# Interface review of a minibinder against a DUF4240 protein

The target is a DUF4240 domain-containing protein from Amycolatopsis sp. FDAARGOS 1241.

Target sequence: MLPVTDEDPAATRFWQLIDSARASGGSAAELLAGRPRDEIVAARHTLDGLLATAHRSTLWAAACLVNGGCSDDGFDYFRGWLLTQGRTVFEAAIADPDSLADVPAVRAAAAGGGELECEDVLYLATTAHLTATGEPLLAGGLLTRLPPLEPDFDVEDPDEVRERLPRLAELFES

Starting binder: MRRRRRGRRRVRVTVRLKGSEELEEEEVENVRSAVRYVLSPFAPFVRARLPKSFKDMTLEELQELLDEVSDYFEELRIEEID

Co-folded model of the target and the binder:
């Protein structure tokens, strides 16, 4: 009997999907649509959980800094973009959003502008489900619950932002 | 004063699908977020009809799309929280 791994298989498949889409330059939704329906449903749950994990005031501050302001929709799209960067970048940003200063796309945005947003990844599973079955993905509820933001620093206070995100501040403040 | 709540919830979304006894209710940040959440399962249909990102749509366009999917719902309310 093989030892049971600590890794969640659905999370492993999700990140493999992201990596495959990045390597091919293709659509993660199209790749996912080729999988069994239960894997598409599991990918939705994984996606929702990862977005909830990234629903944090410090990441919101990072999004505001790198994108020059951040609406509620803009933060959703920033978290979508963060997923496209792969597991290593995502987990490092969860642990410390200032690690984004090492990310090539972030450094390119600091040098030449452009916003770090990706809306389409938010619909990855629902798009795949429609492609695979012809039906919208309605199973498992329609509404995603997000945790409340942590009340641990003032994202509009430049001194607190500089203290918490010094590397990003250096890149993006003139 | 607490300034960290960009995610402060000001809108209540209530949905129930036709044929379901289950009522879903959630508080979200604003009307646009509420509409986007309701439309999310239908995103490919929406894109086929209006090929642009939800973030680029006007509230009027989002409302029209919401009306197009209304037949899936027995109950759909989006209400500002006072």
């Amino acid at each position: 009997m093989l030892p049971v791994t600590d890794e969640d298989p659905a999370a492993t498949r999700f990140w493999q999907l992201i990596d495959s889409a990045r390597a091919s330059g293709g659509s993660a939704a199209e790749l996912l649509a080729g999988r069994p329906r239960d894997e598409i449903v599991a990918a939705r749950h994984t996606l929702d959980g990862l977005l909830a994990t990234a629903h944090r005031s410090t990441l919101w501050a990072a999004a505001c800094l790198v994108n020059g302001g951040c609406s509620d929709d803009g933060f959703d799209y920033f978290r979508g973009w963060l997923l496209t960067q792969g597991r290593t970048v995502f987990e490092a940003a969860i642990a410390d959003p200032d690690s984004l200063a090492d990310v090539p796309a972030v450094r390119a945005a600091a040098a030449g502008g452009g916003e770090l947003e990706c809306e389409d990844v938010l619909y990855l599973a629902t798009t795949a489900h429609l492609t695979a079955t012809g039906e919208p993905l309605l199973a498992g509820g329609l509404l995603t619950r997000l945790p409340p933001l942590e009340p641990d620093f003032d994202v509009e206070d430049p001194d607190e932002v500089r203290e918490r995100l010094p590397r990003l501040a250096e890149l993006f403040e003139s | 004063m607490r300034r960290r709540r960009r995610g402060r919830r000001r809108v209540r979304v209530t949905v129930r699908l036709k044929g379901s006894e289950e009522l879903e209710e959630e508080e979200v940040e604003n009307v646009r977020s509420a509409v986007r959440y309701v439309l999310s399962p239908f995103a490919p249909f929406v894109r086929a009809r209006l090929p642009k990102s939800f973030k680029d749509m006007t509230l009027e366009e989002l409302q029209e799309l919401l009306d197009e999917v209304s037949d899936y719902f027995e109950e759909l309310r989006i209400e500002e929280i006072d």

All structures and changes in binding described here are computational predictions, and none has been checked by measurement.

## The binder's second strand and first helix

The first mutant combines R3L and E24P, and is predicted to be a weaker binder than the starting design. Binder Arg3 forms a salt bridge with target Glu156, which leucine cannot replace. Binder Glu24, in the second strand, lies against target Gly141, Leu142 and Leu143 and hydrogen-bonds to the backbone of both leucines. Proline keeps none of this, and the binder shifts. Proline lacks a backbone NH and fits strands poorly, but either substitution could be responsible.

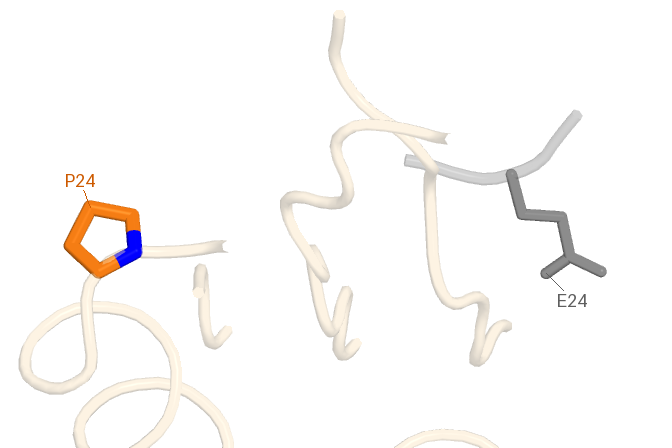
E24P, with the old binder laid onto the new pose and no target residue near enough to draw; close-ups show old side chains in gray, new ones in orange and target residues in blue. Throughout, dashed lines are the polar contacts of just the one model drawn; the discussion ignores those that don't recur across predictions.

E26L with F54S is predicted to be tolerated, with no real gain. Leu26 rests on target Leu143 and Arg145 just as the glutamate does, suggesting that its charge matters little here. In a binder loop, Ser54 gives up the phenylalanine's packing against target Glu119 and Tyr123, but keeps the backbone hydrogen bond to Glu119 and adds hydrogen bonds to Tyr77 and Glu119. Polar contacts may make up for the missing ring. The starting design remains the current lead.

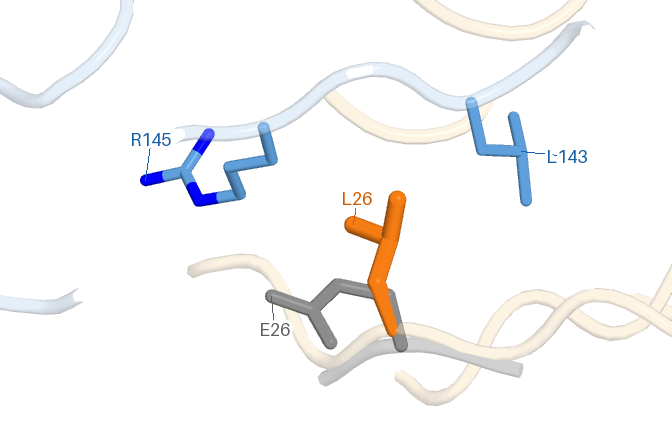
E26L beside target Leu143 and Arg145, with the old binder laid onto the new pose.

With R36N and A43I, the modelled interface deteriorates. Arg36, on the binder's first helix, forms salt bridges with target Asp73 and Asp76 and lies against Tyr77. The shorter, neutral asparagine manages only a hydrogen bond to Tyr77. Binder Ile43 touches target Tyr123 as alanine does, while the pose moves and the binder's strands lose contacts with target Leu143. The missing salt bridges are a plausible cause, though the isoleucine may contribute.

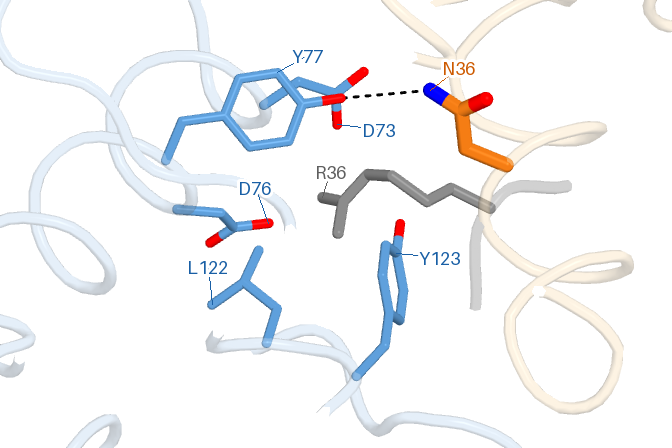
R36N among target Asp73, Asp76, Tyr77, Leu122 and Tyr123.

The pair E24V and E29N leaves predicted binding about unchanged and is not carried forward. In a shifted pose, binder Val24 meets target Leu138 in place of the stretch from Gly141 to Leu143. Binder Asn29 removes a negative charge from beside target Asp72, but also loses the packing there and only grazes Leu146. Binder Pro41 picks up contacts with target Pro136 and Leu137. The original contacts of Glu24 therefore appear replaceable.

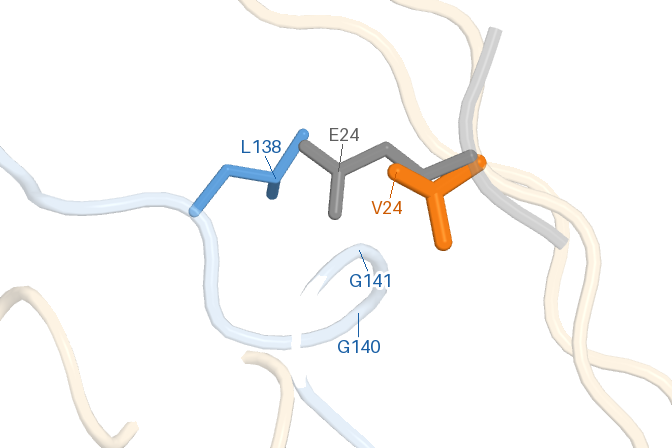
E24V near target Leu138, Gly140 and Gly141, with the old binder laid onto the new pose.

Two charge reversals, E26K and R36E, are predicted to be damaging. The mutant cannot be placed reliably on the target, so any explanation rests on the old contacts. Binder Glu36 would face target Asp73 and Asp76, turning attraction into repulsion, and binder Lys26 would sit near target Arg145. Both changes at position 36 remove a positive charge from this acidic patch, which suggests that the charge is useful.

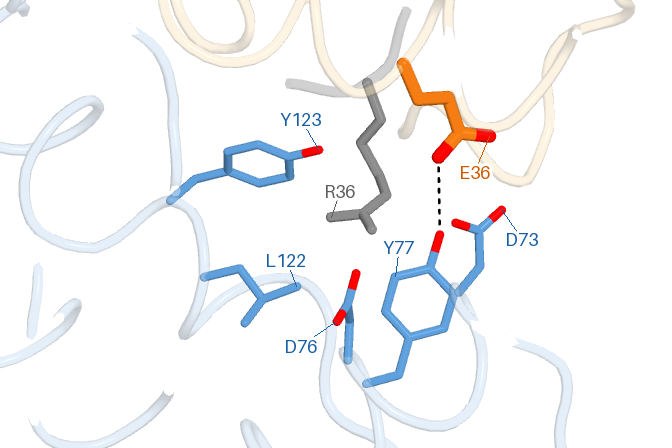
R36E with target Asp73, Asp76, Tyr77, Leu122 and Tyr123.

A mutant carrying E24Y and P41F is expected to be a weaker binder, and its pose too is uncertain. Pro41, in the binder's first helix, normally fits against target Leu138 and Leu142, and Glu24 meets the same target loop. Large rings may crowd that loop, or losing the proline may reshape the helix. The starting design stays in place.

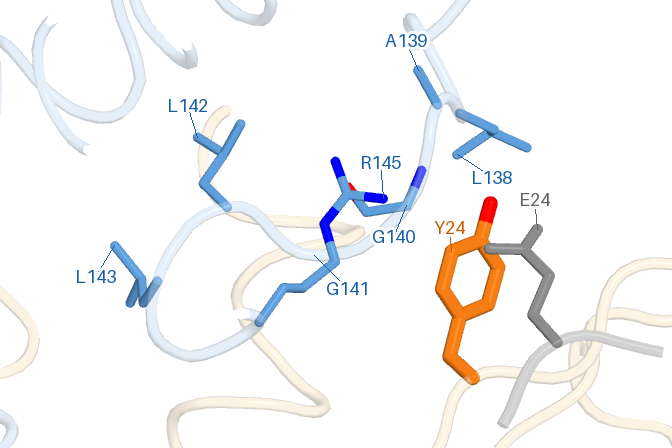
E24Y alongside the target loop from Leu138 to Leu143, and Arg145.

## The binder's outer loops

R4Y together with F54K gives a predicted gain. Arg4, near the binder's N-terminus, has no lasting target contact, whereas tyrosine lays its ring against target Trp60, Val155 and Glu156. Binder Lys54 trades the phenylalanine's contacts with target Glu119 and Tyr123 for a salt bridge to Glu115. The pose also shifts, and binder Glu29 now hydrogen-bonds to the backbone of target Asp72 and Asp73. The added packing and the new charge pair are both reasonable sources of the gain. This mutant becomes the current lead.

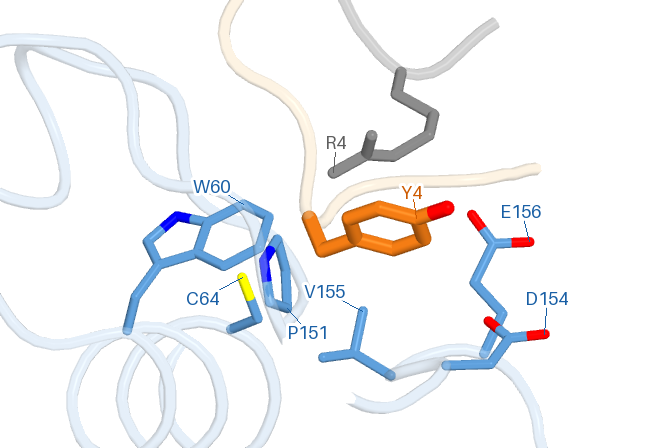
R4Y with target Trp60, Cys64, Val155 and Glu156, with the old binder laid onto the new pose.

## The helix face between target Tyr123 and Leu143

The modelled interface improves with Y37F and A43F. Binder Tyr37 packs against target Leu142, Leu143 and Arg145, while Phe37 only brushes the leucines and nearby residues, including Asp73 and Asp76. Just beyond the helix, binder Phe43 contacts target Tyr123, as alanine does. A ring could cover that tyrosine more fully than a methyl group, but the contacts do not clearly explain the gain. Both substitutions enter the current lead.

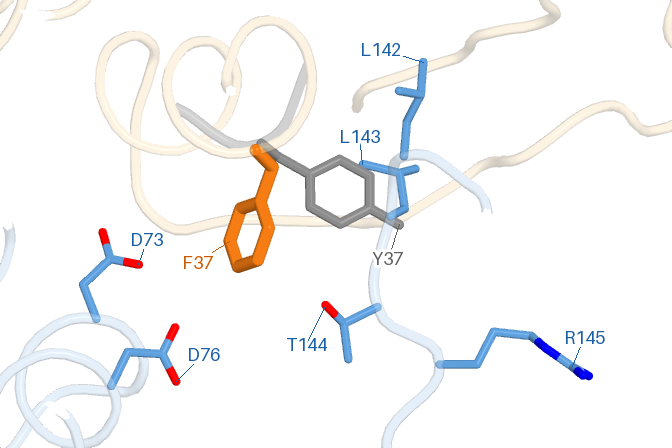
Y37F near target Asp73, Asp76, Leu142, Leu143, Thr144 and Arg145.

Adding E25K and S40Y is predicted to be advantageous. Binder Glu25 scarcely reaches target Leu143, and lysine makes no stable contact. The visible change is at binder position 40, where serine touches target Tyr123 and bonds through its backbone to Thr126. Tyrosine reaches target Arg44, Tyr123, Thr126, Leu142 and Leu143, and hydrogen-bonds to the backbone of Leu122. Binder Phe37 and Pro41 also gain backbone hydrogen bonds to target Leu143 and Leu137, respectively. The ring seems to fill a pocket that serine leaves open, although Lys25 may help indirectly. The current lead takes on both changes.

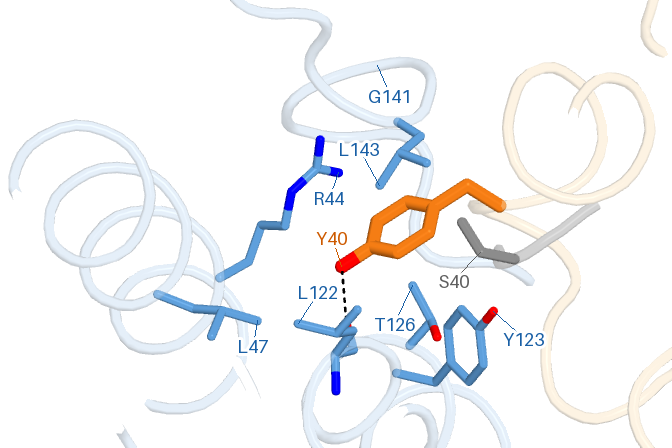
S40Y surrounded by target Arg44, Leu47, Leu122, Tyr123, Thr126, Gly141 and Leu143.

## Binder Arg6 and Glu29

R6F paired with R8E brings a large predicted loss. In the current lead, binder Arg6 lies against target Pro148, a contact that phenylalanine does not keep. Neither arginine nor glutamate at binder position 8 holds a target contact. Elsewhere, binder Glu29 loses its hydrogen bonds to target Ser71 and the backbone of Asp72 and Asp73. Making the N-terminal loop less positive may weaken its attraction to this acidic target and unsettle Glu29.

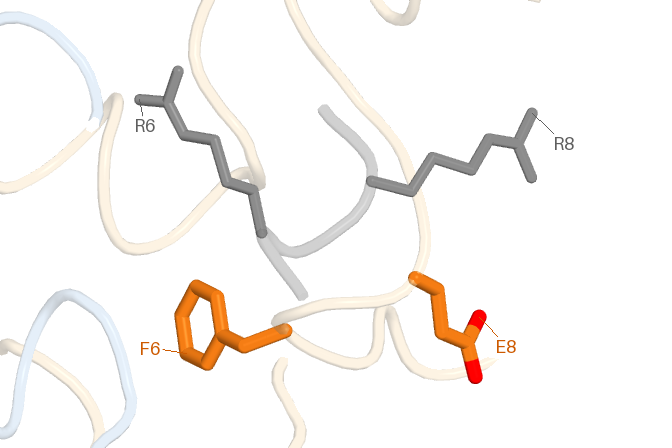
R6F and R8E, with the old binder laid onto the new pose and no target residue within drawing range.

Combining R6F with P41H is predicted to be severely damaging, and no dependable pose emerges. Besides removing the arginine, this replaces binder Pro41, which packs against target Leu138 and Leu142 and shares a backbone hydrogen bond with Leu137. Histidine, like phenylalanine earlier, may be too bulky for that spot. With R6F also present, its share of the loss is unknown.

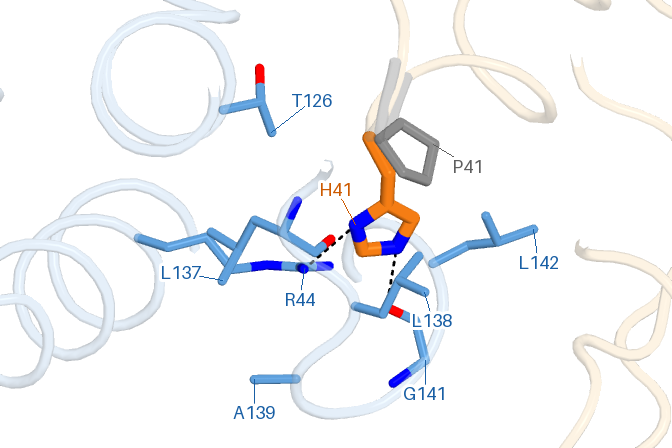
P41H with target Arg44, Thr126, Leu137, Leu138 and Leu142.

When R6F is joined by K25E, the modelled interface deteriorates sharply. Binder Phe6 again fails to hold target Pro148, and position 25 has no steady contact with either side chain. Binder Glu29 loses its hydrogen bonds to target Ser71 and the Asp73 backbone. Since K25E merely restores the starting residue, suspicion falls on R6F, the common element of these three mutants, though it is never tested alone.

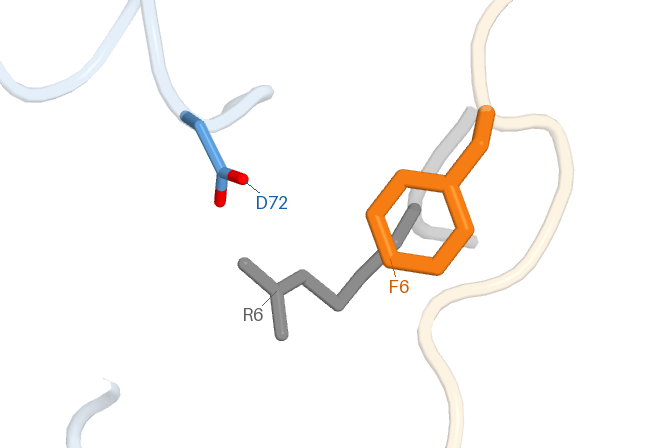
R6F and target Asp72, with the old binder laid onto the new pose.

V15W plus E29G is expected to be a much weaker binder. Trp15, in the binder's first strand, contacts target Leu142 as valine does. Gly29 loses the glutamate's packing and all its hydrogen bonds around target Ser71, Asp72 and Asp73. New salt bridges from binder Glu24 and Glu26 to target Arg145 do not compensate. Glu29 may thus be valuable despite its acidic neighbours; the tolerated E29N dates from an earlier pose, before these bonds formed. Glycine's flexibility or tryptophan's bulk could also cost something.

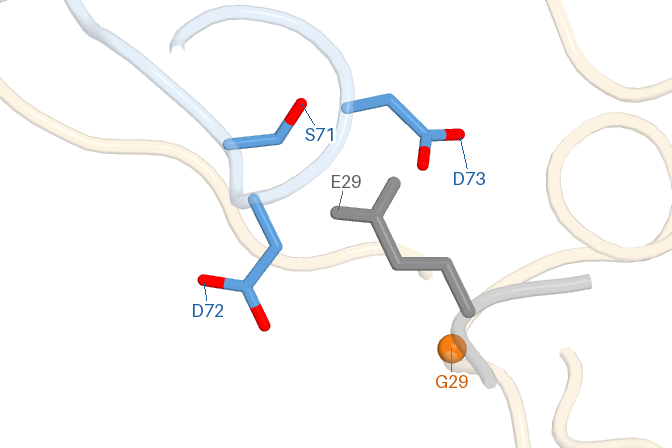
E29G next to target Ser71, Asp72 and Asp73.

## The Tyr123 pocket and the adjoining strand

Y40S and F43V together produce a steep predicted loss. Binder Ser40 retreats to target Tyr123 and Thr126, giving up Arg44, Leu122, Leu142 and Leu143. Binder Val43 still touches Tyr123 but lacks the backbone hydrogen bond that Phe43 makes to Thr126. The backbone bonds from binder Phe37 and Pro41, which arrived with Tyr40, disappear as well. This supports the idea that Tyr40 seats the helix, though both rings are removed at once.

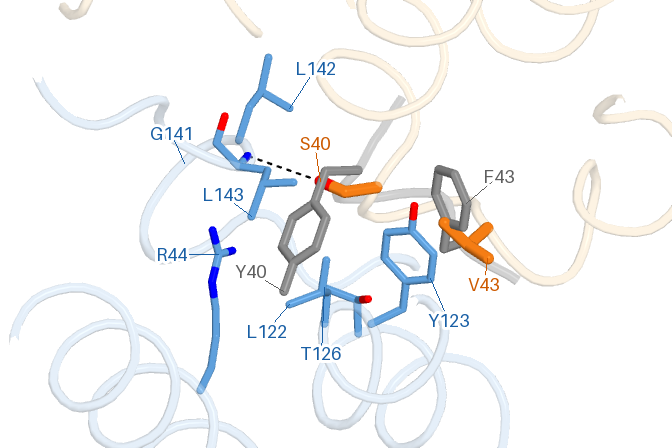
Y40S and F43V with target Arg44, Leu122, Tyr123, Thr126, Leu142 and Leu143.

E24D with E27K is predicted to be highly damaging and yields no trustworthy pose. In the current lead, binder Glu24 and Glu27 make only glancing contact with target Leu142 and Arg145, respectively, so lost contacts do not account for the size of the effect. Aspartate is a poor strand former, and lysine might repel Arg145, but both explanations are speculative.

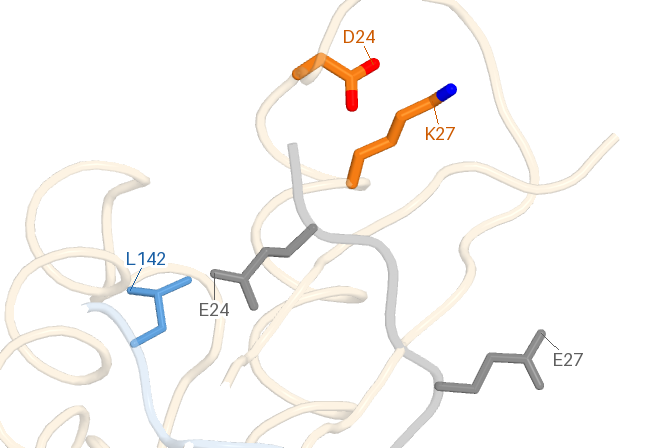
E24D and E27K with target Leu142, with the mutant laid onto the earlier design's pose.

## What the target favors

The best design overall carries R4Y, E25K, Y37F, S40Y, A43F and F54K. It is expected to be a much stronger binder than the starting design, and its interface is modelled with confidence.

Final binder: MRRYRRGRRRVRVTVRLKGSEELEKEEVENVRSAVRFVLYPFFPFVRARLPKSKKDMTLEELQELLDEVSDYFEELRIEEID

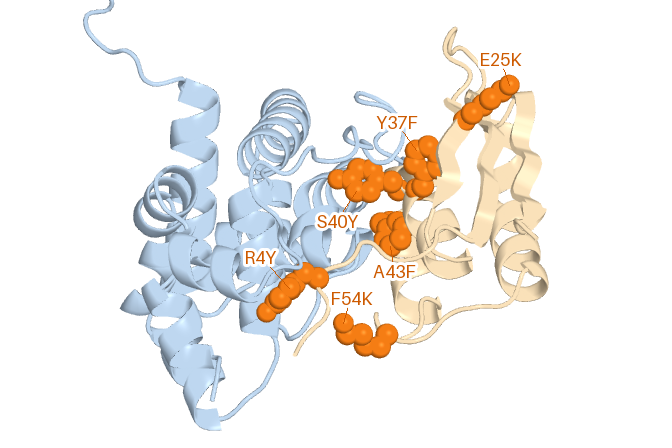
The whole final complex, with the target in pale blue, the binder in pale orange and side chains that differ from the start as orange spheres.

The predictions favor an aromatic face on and just after the binder's first helix. Tyr40 fills the space between target Tyr123 and Leu142, flanked by Phe37 against Leu143 and Phe43 against Tyr123, while a compact Pro41 fits the loop at Leu137 and Leu138. Around this core, they favor positive side chains facing the target's acids: binder Arg36 at Asp73, Asp76 and Glu119, Arg47 at Glu119 and Asp120, and Lys54 at Glu115. At the edges, they favor binder Tyr4 against target Cys64 and Val155, arginine at position 6, and a hydrogen-bonding Glu29 beside target Ser71.

Because substitutions come in pairs, each warning is an inference. The predictions disfavor removing the charge of Arg36, putting phenylalanine at position 6, replacing Pro41 with an aromatic residue, and shrinking positions 29 or 40. Isoleucine or valine at 43, proline, tyrosine or aspartate at 24, and lysine at 26 or 27 appear only in mutants with predicted losses and are best approached with caution.